# Recognition of FliW by a Minibinder

The target is the flagellar assembly factor FliW from Leptospiraceae.

Target sequence: MKTLATKAFGTIEIDSGAIYTFSDGLYGFAEETEFALLAGKSDSPFLWLQSTKDEHLAFILIDPRSLISDYTPKTLKSDLEALEIESVDDCRIFTIVTIPQNAPEEMTVNLQGPVLLNDKNRKGRQVISDDDRHGVRMPVLKLMEAGRADSGA

Starting binder sequence: SKRYEDMTPEERAEYDRRVRRAKEFLEILRELIREARGGDLSDEEFDKIIFGDPNDPSSANYLYFYLNQ

All structures and binding effects described here are predicted by computation, and none is an experimental finding.

## Helix 3 and the middle of helix 1

Round 1 introduces Ser58Lys into helix 3 of the binder. Against the target, this variant is predicted to perform on par with the starting design, which remains the baseline. Ser58 has no consistent partner, and the longer lysine only grazes target His56 and Leu57, apparently too lightly to matter.

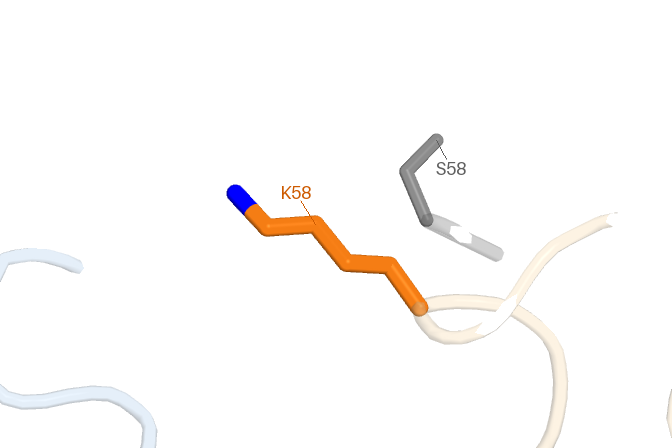
Ser58Lys, with the old binder overlaid on the new pose and the old side chain gray, the new one orange, and no target residue (blue in these close-ups) near enough to be drawn. Each close-up shows one of several predicted models, with close polar atoms joined by dashes; the discussion ignores those that don't recur across predictions.

Bearing Leu26Gln in helix 1, the binder of round 2 is predicted to bind less strongly. Leu26 rests against target Ile99 and Pro104, whereas the variant cannot be placed reliably on the target. A polar amide probably suits this nonpolar patch poorly, and leucine stays.

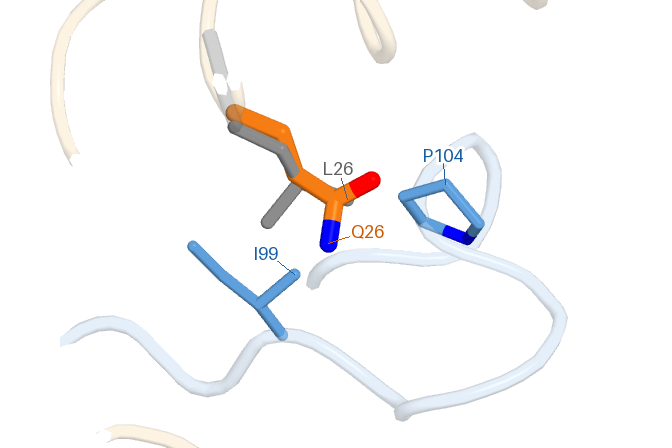
Leu26Gln with target Ile99 and Pro104.

If the binder takes Phe25Lys, Leu32Ile and Ile49Leu, as in round 3, it is expected to bind less strongly. In the baseline, Phe25 lies among target Pro45, Phe46, Met107, Leu141 and Met144, Leu32 meets Gly40, and Ile49 meets Ala8 and Trp48. The variant has no dependable pose and is dropped. A charge in the hydrophobic site around position 25 is a plausible cause, though the mutations are not separated.

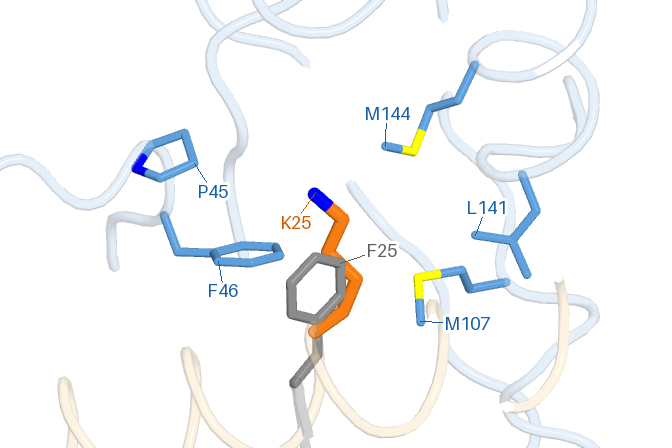
Phe25Lys with target Pro45, Phe46, Met107, Leu141 and Met144.

Round 4 pairs Leu32Ile with Phe51Tyr, and the variant is predicted to match the baseline. Ile32 keeps target Gly40 and adds Phe9. Tyr51, in the loop after helix 2, covers target Ile99, Pro100 and Gln101 just as phenylalanine does. These conservative changes seem to preserve the fit without improving it, and neither is kept.

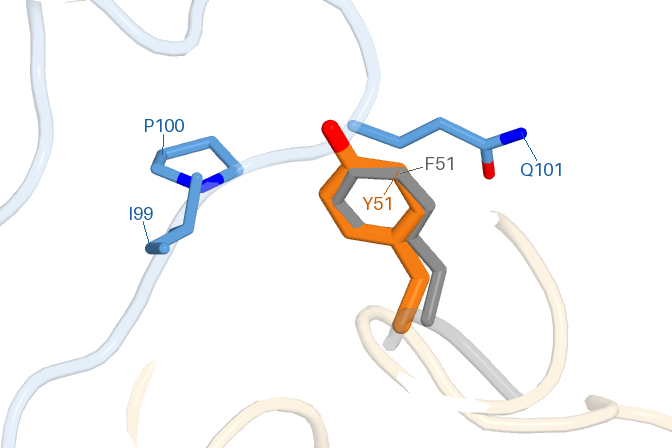
Phe51Tyr with target Ile99, Pro100 and Gln101.

## The end of helix 3

With Tyr66Asp, in round 5, the binder's predicted strength is essentially unchanged. Tyr66 leans on target Arg137 and hydrogen-bonds to it. Aspartate might seem a natural partner for arginine, but it finds no lasting contact. The tyrosine's interactions appear dispensable here, although the baseline retains it.

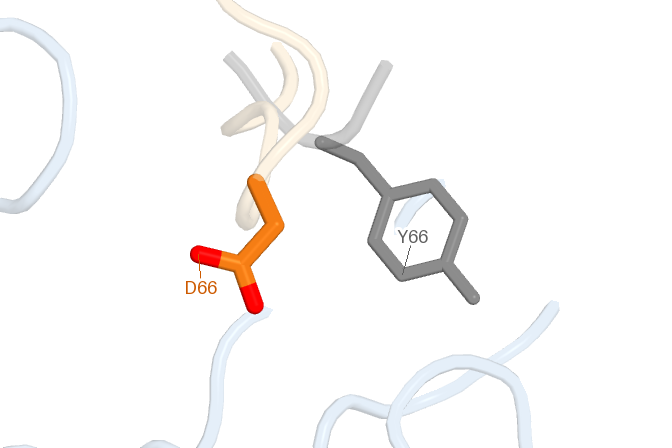
Tyr66Asp, with the old binder overlaid on the new pose and no target residue near enough to be drawn.

If Tyr66Ile is made instead, in round 6, the binder should bind about as strongly as the baseline, according to the prediction. Isoleucine also lets go of target Arg137, and the binder settles somewhat differently. Neither a charged nor an aliphatic replacement makes much difference, and tyrosine again stays.

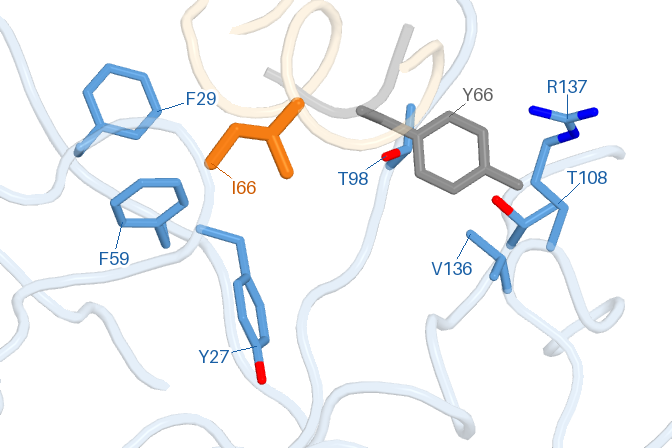
Tyr66Ile with target residues including Tyr27, Phe29, Val136 and Arg137.

## Along helix 1

Round 7 combines Phe25Leu and Leu32Asp. The variant is predicted to outperform the baseline and replaces it. Leu25 keeps target Pro45, Phe46 and Met107 but gives up Leu141 and Met144. Asp32 stays beside target Gly40 and adds a hydrogen bond to Ser42. Nearby, binder Ile28 reaches target Ser44, and binder Leu29 reaches Trp48. The gain may come from the new polar bond, from a smaller hydrophobe letting the helix settle, or from both.

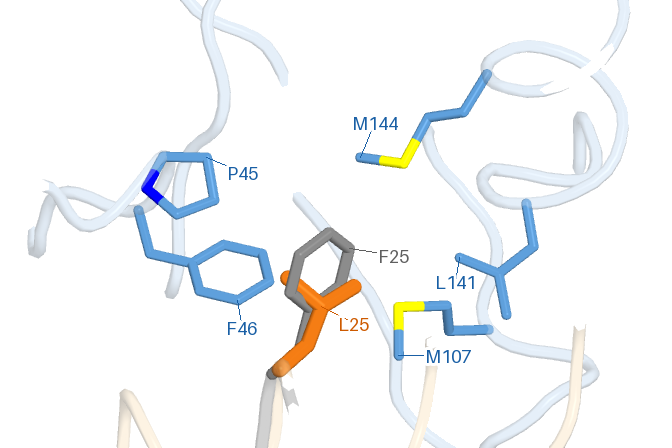
Phe25Leu with target Pro45, Phe46, Met107, Leu141 and Met144.

Carrying Arg18Leu, the binder of round 8 is predicted to bind more strongly and becomes the baseline. Arg18 forms a salt bridge with target Glu145 but also sits near the positive Lys142. Leucine keeps the contacts with target Leu141 and Lys142 without that repulsion, while binder Arg17 takes over the salt bridge. This exchange likely outweighs a new like-charge approach between binder Glu14 and target Glu145.

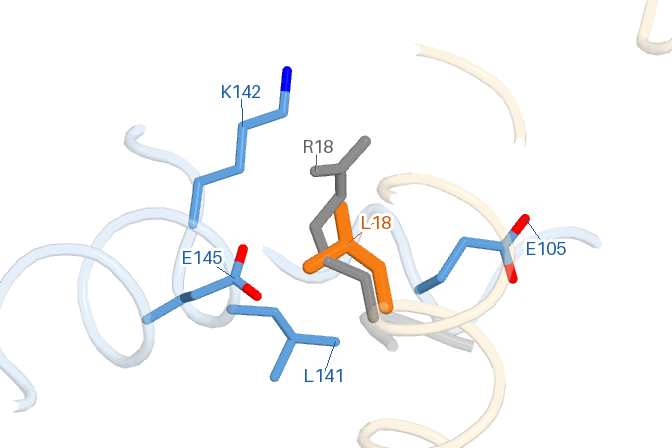
Arg18Leu with target Glu105, Leu141, Lys142 and Glu145.

If Glu14Ile, Tyr15Phe and Leu26Asn are added in round 9, the binder is expected to bind far less strongly, and they are discarded. The mutations remove the charge near target Glu145, the hydroxyl that bonds to Glu105, and the leucine against Ile99 and Pro104. No trustworthy pose emerges. The result echoes the amide at position 26 in round 2, although the other mutations may contribute.

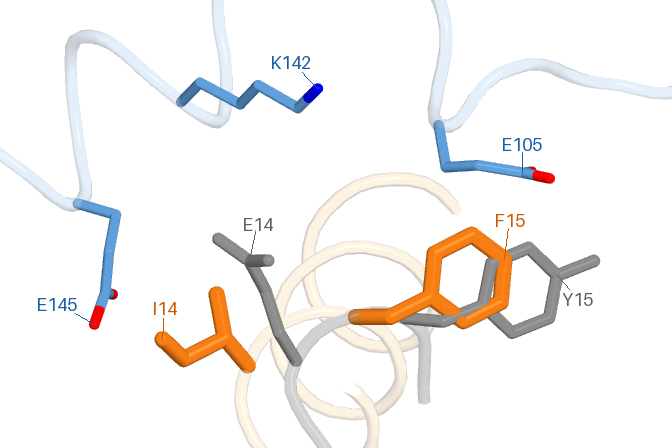
Tyr15Phe and Glu14Ile with target Glu105, Lys142 and Glu145.

## The loop after helix 2 and the flanking helices

Round 10 brings Ser1Arg, Gly52Phe and Ser59Phe together. This variant is predicted to perform far better than the baseline and succeeds it. None of the original residues holds the target steadily. Now Phe52 lies against target Thr98, and its backbone hydrogen-bonds to that of Ile99. Arg1 merely brushes target Glu106, and the binder's Phe59 has no regular partner.

The binder also repositions. Its Asp47 gains a hydrogen bond to target Gln101 and its Asp56 a salt bridge with Lys7, while its Tyr15 loses the hydrogen bond to Glu105. Anchoring of the loop is an attractive explanation, but no mutation is tested alone.

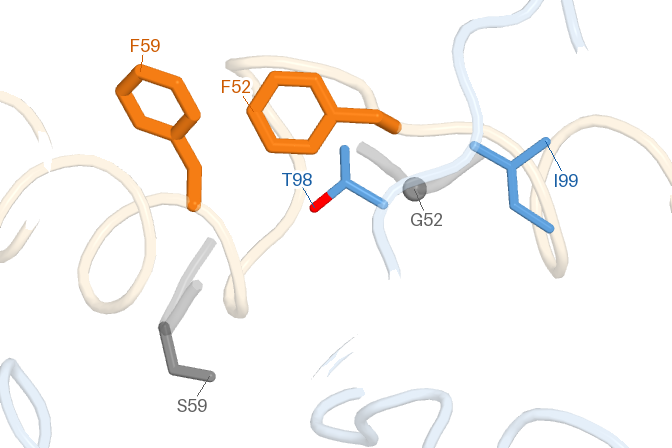
Gly52Phe and Ser59Phe with target Thr98 and Ile99, the old binder overlaid on the new pose.

Bearing Arg37Gln in helix 1, the binder of round 11 has about the same predicted strength, and the baseline stands. Arg37 hydrogen-bonds to the backbone of target Lys7 and Ala8. Glutamine keeps the bond to Ala8 and touches Phe9, while the salt bridge from binder Glu35 to target Lys41 lapses. A positive charge at position 37 thus seems unnecessary.

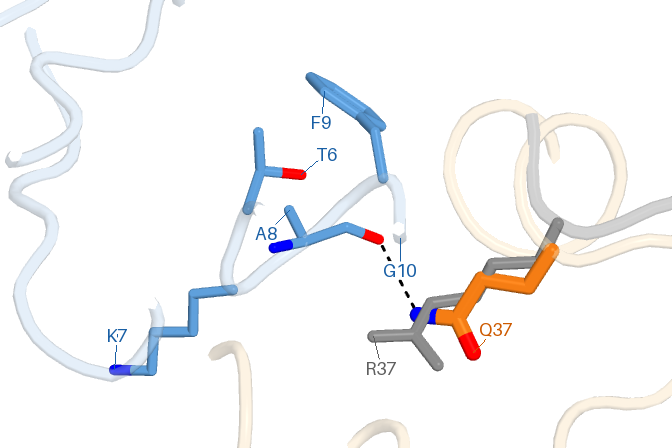
Arg37Gln with target Thr6, Lys7, Ala8, Phe9 and Gly10.

If helix 3 takes Asn61Gln and Tyr66Asn, as in round 12, binding is expected to be much weaker, so both are set aside. In the baseline, Asn61 hydrogen-bonds to target Gln126 and the Tyr27 backbone, and nestles against target Phe29 and Phe59. The longer Gln61 touches only Gly28, and Asn66 leaves Arg137 to take over those hydrogen bonds.

The binder's Asp47, Phe52 and Asp56 also lose the polar links gained in round 10, suggesting that a rearranged helix 3 disturbs the loop. Earlier tolerance at position 66 points toward position 61, but that tolerance was seen in a different baseline.

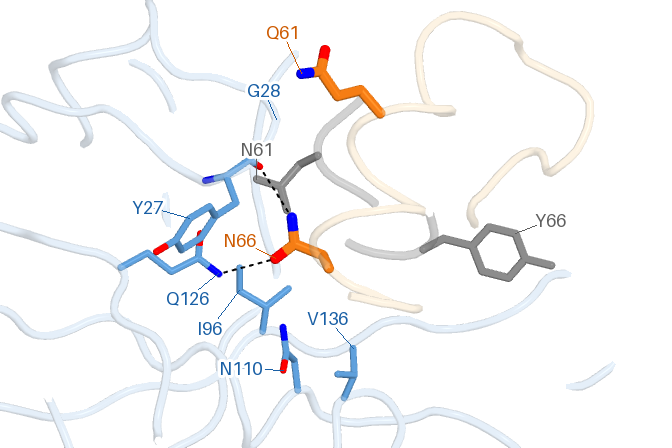
Asn61Gln and Tyr66Asn with target residues including Tyr27, Gly28 and Gln126, the old binder overlaid on the new pose.

## Charged and nonpolar contacts across the binder

Round 13 makes Arg17Phe, Arg37Asn and Asp56Asn. The variant is predicted to fall far below the baseline and is not kept. Phe17 touches target Glu145 but cannot form arginine's salt bridge, and Asn56 loses the bridge to Lys7. Asn37 retains the backbone bond to target Ala8, as the tolerated glutamine does, so the lost ion pairs are the likelier cause.

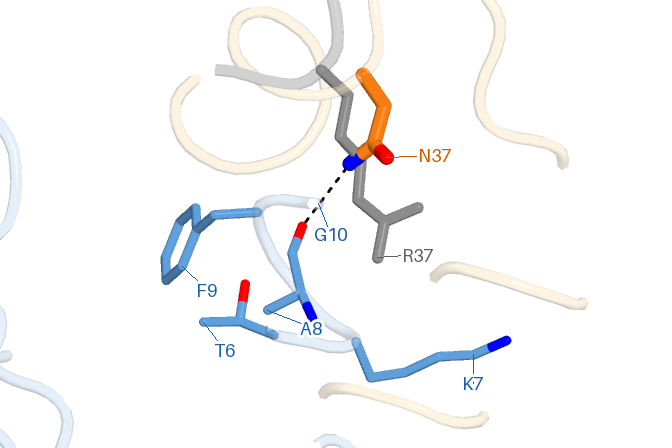
Arg37Asn with target Thr6, Lys7, Ala8, Phe9 and Gly10.

With Ala22Leu and Phe51Thr, the binder of round 14 is predicted to bind far less strongly, and the baseline holds. Ala22 fits against target Pro104 and Glu105. Leucine leaves Pro104 and reaches Met107, Val140 and Leu141, while neighboring helix 1 contacts rearrange and binder Arg17 loses its salt bridge. Thr51 keeps target Gln101 but loses Ile99. Extra bulk may displace the helix, and the missing ring may loosen the loop; their shares are unresolved.

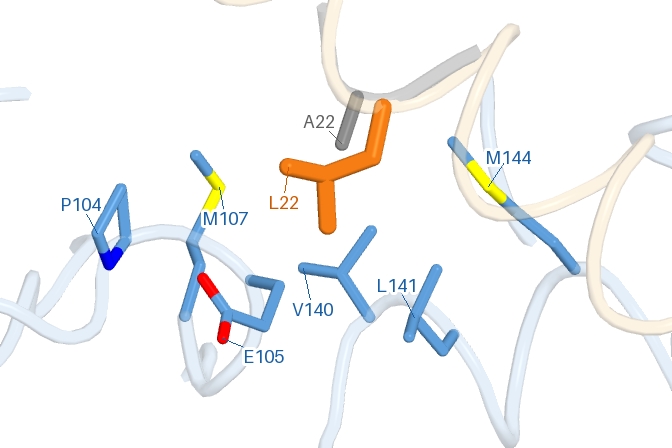
Ala22Leu with target Pro104, Glu105, Met107, Val140, Leu141 and Met144.

If the binder receives Glu35Gln and Pro57Gln in round 15, it is expected to bind about as strongly, leaving the baseline in place. Gln35 gives up the salt bridge with target Lys41. At the start of helix 3, Gln57 trades proline's contact with target His56 for a hydrogen bond to Asp54 and contact with Leu57. These changes may cancel, or each may matter little.

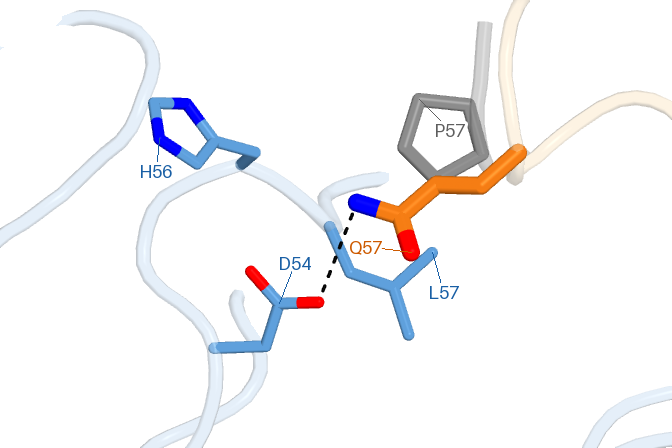
Pro57Gln with target Asp54, His56 and Leu57.

Round 16 joins Tyr15Gln with Phe52Arg. The variant is predicted to perform worse than the baseline and is dropped. Gln15 replaces the tyrosine's packing against target Glu105 with a hydrogen bond. Arg52 preserves the backbone bond to target Ile99 but loses contact with Thr98. Hydrogen bonds apparently do not make up for the lost aromatic packing, though either mutation could be responsible.

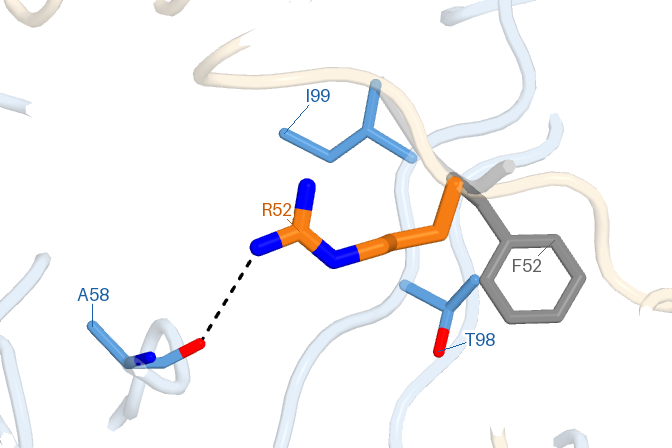
Phe52Arg with target Ala58, Thr98 and Ile99.

## The whole interface

The best design is that of round 10, predicted to bind far better than the start and with a confidently modelled interface. It carries Ser1Arg, Arg18Leu, Phe25Leu, Leu32Asp, Gly52Phe and Ser59Phe.

Its sequence is: RKRYEDMTPEERAEYDRLVRRAKELLEILREDIREARGGDLSDEEFDKIIFFDPNDPSFANYLYFYLNQ

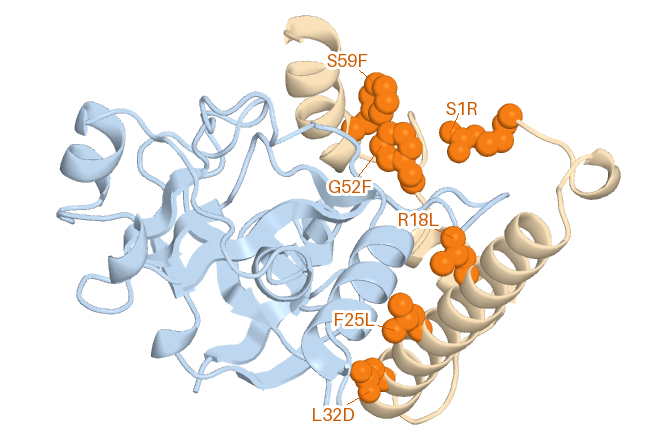
The final complex, with the target pale blue, the binder pale orange, and side chains that differ from the start as orange spheres.

The predictions favor a nonpolar face on helix 1: Leu18 against target Leu141 and Lys142, a small Ala22 beside Pro104, Leu25 against Pro45 and Phe46, and Leu26 against Ile99 and Pro104. After helix 2, they favor aromatic residues at binder positions 51 and 52, along target Thr98, Ile99 and Gln101. In helix 3, the short amide of Asn61 reaches target Tyr27 and Gln126, and Phe65 lies in a broad site including Tyr27, Ile128 and Val136, although it is never mutated.

Around this core, the favored design pairs binder Arg17 with target Glu145, Asp56 with Lys7, and Asp32 with Ser42. Binder positions 35, 37, 57, 58 and 66 tolerate some substitutions without predicted gain.

The clearest things to avoid are a polar residue at binder position 26 and an arginine at 18, beside target Lys142. Evidence from combined mutations also argues against lysine at 25, bulk at 22, a longer amide at 61, loss of the rings at 15, 51 and 52, and removal of the charges at 17 and 56.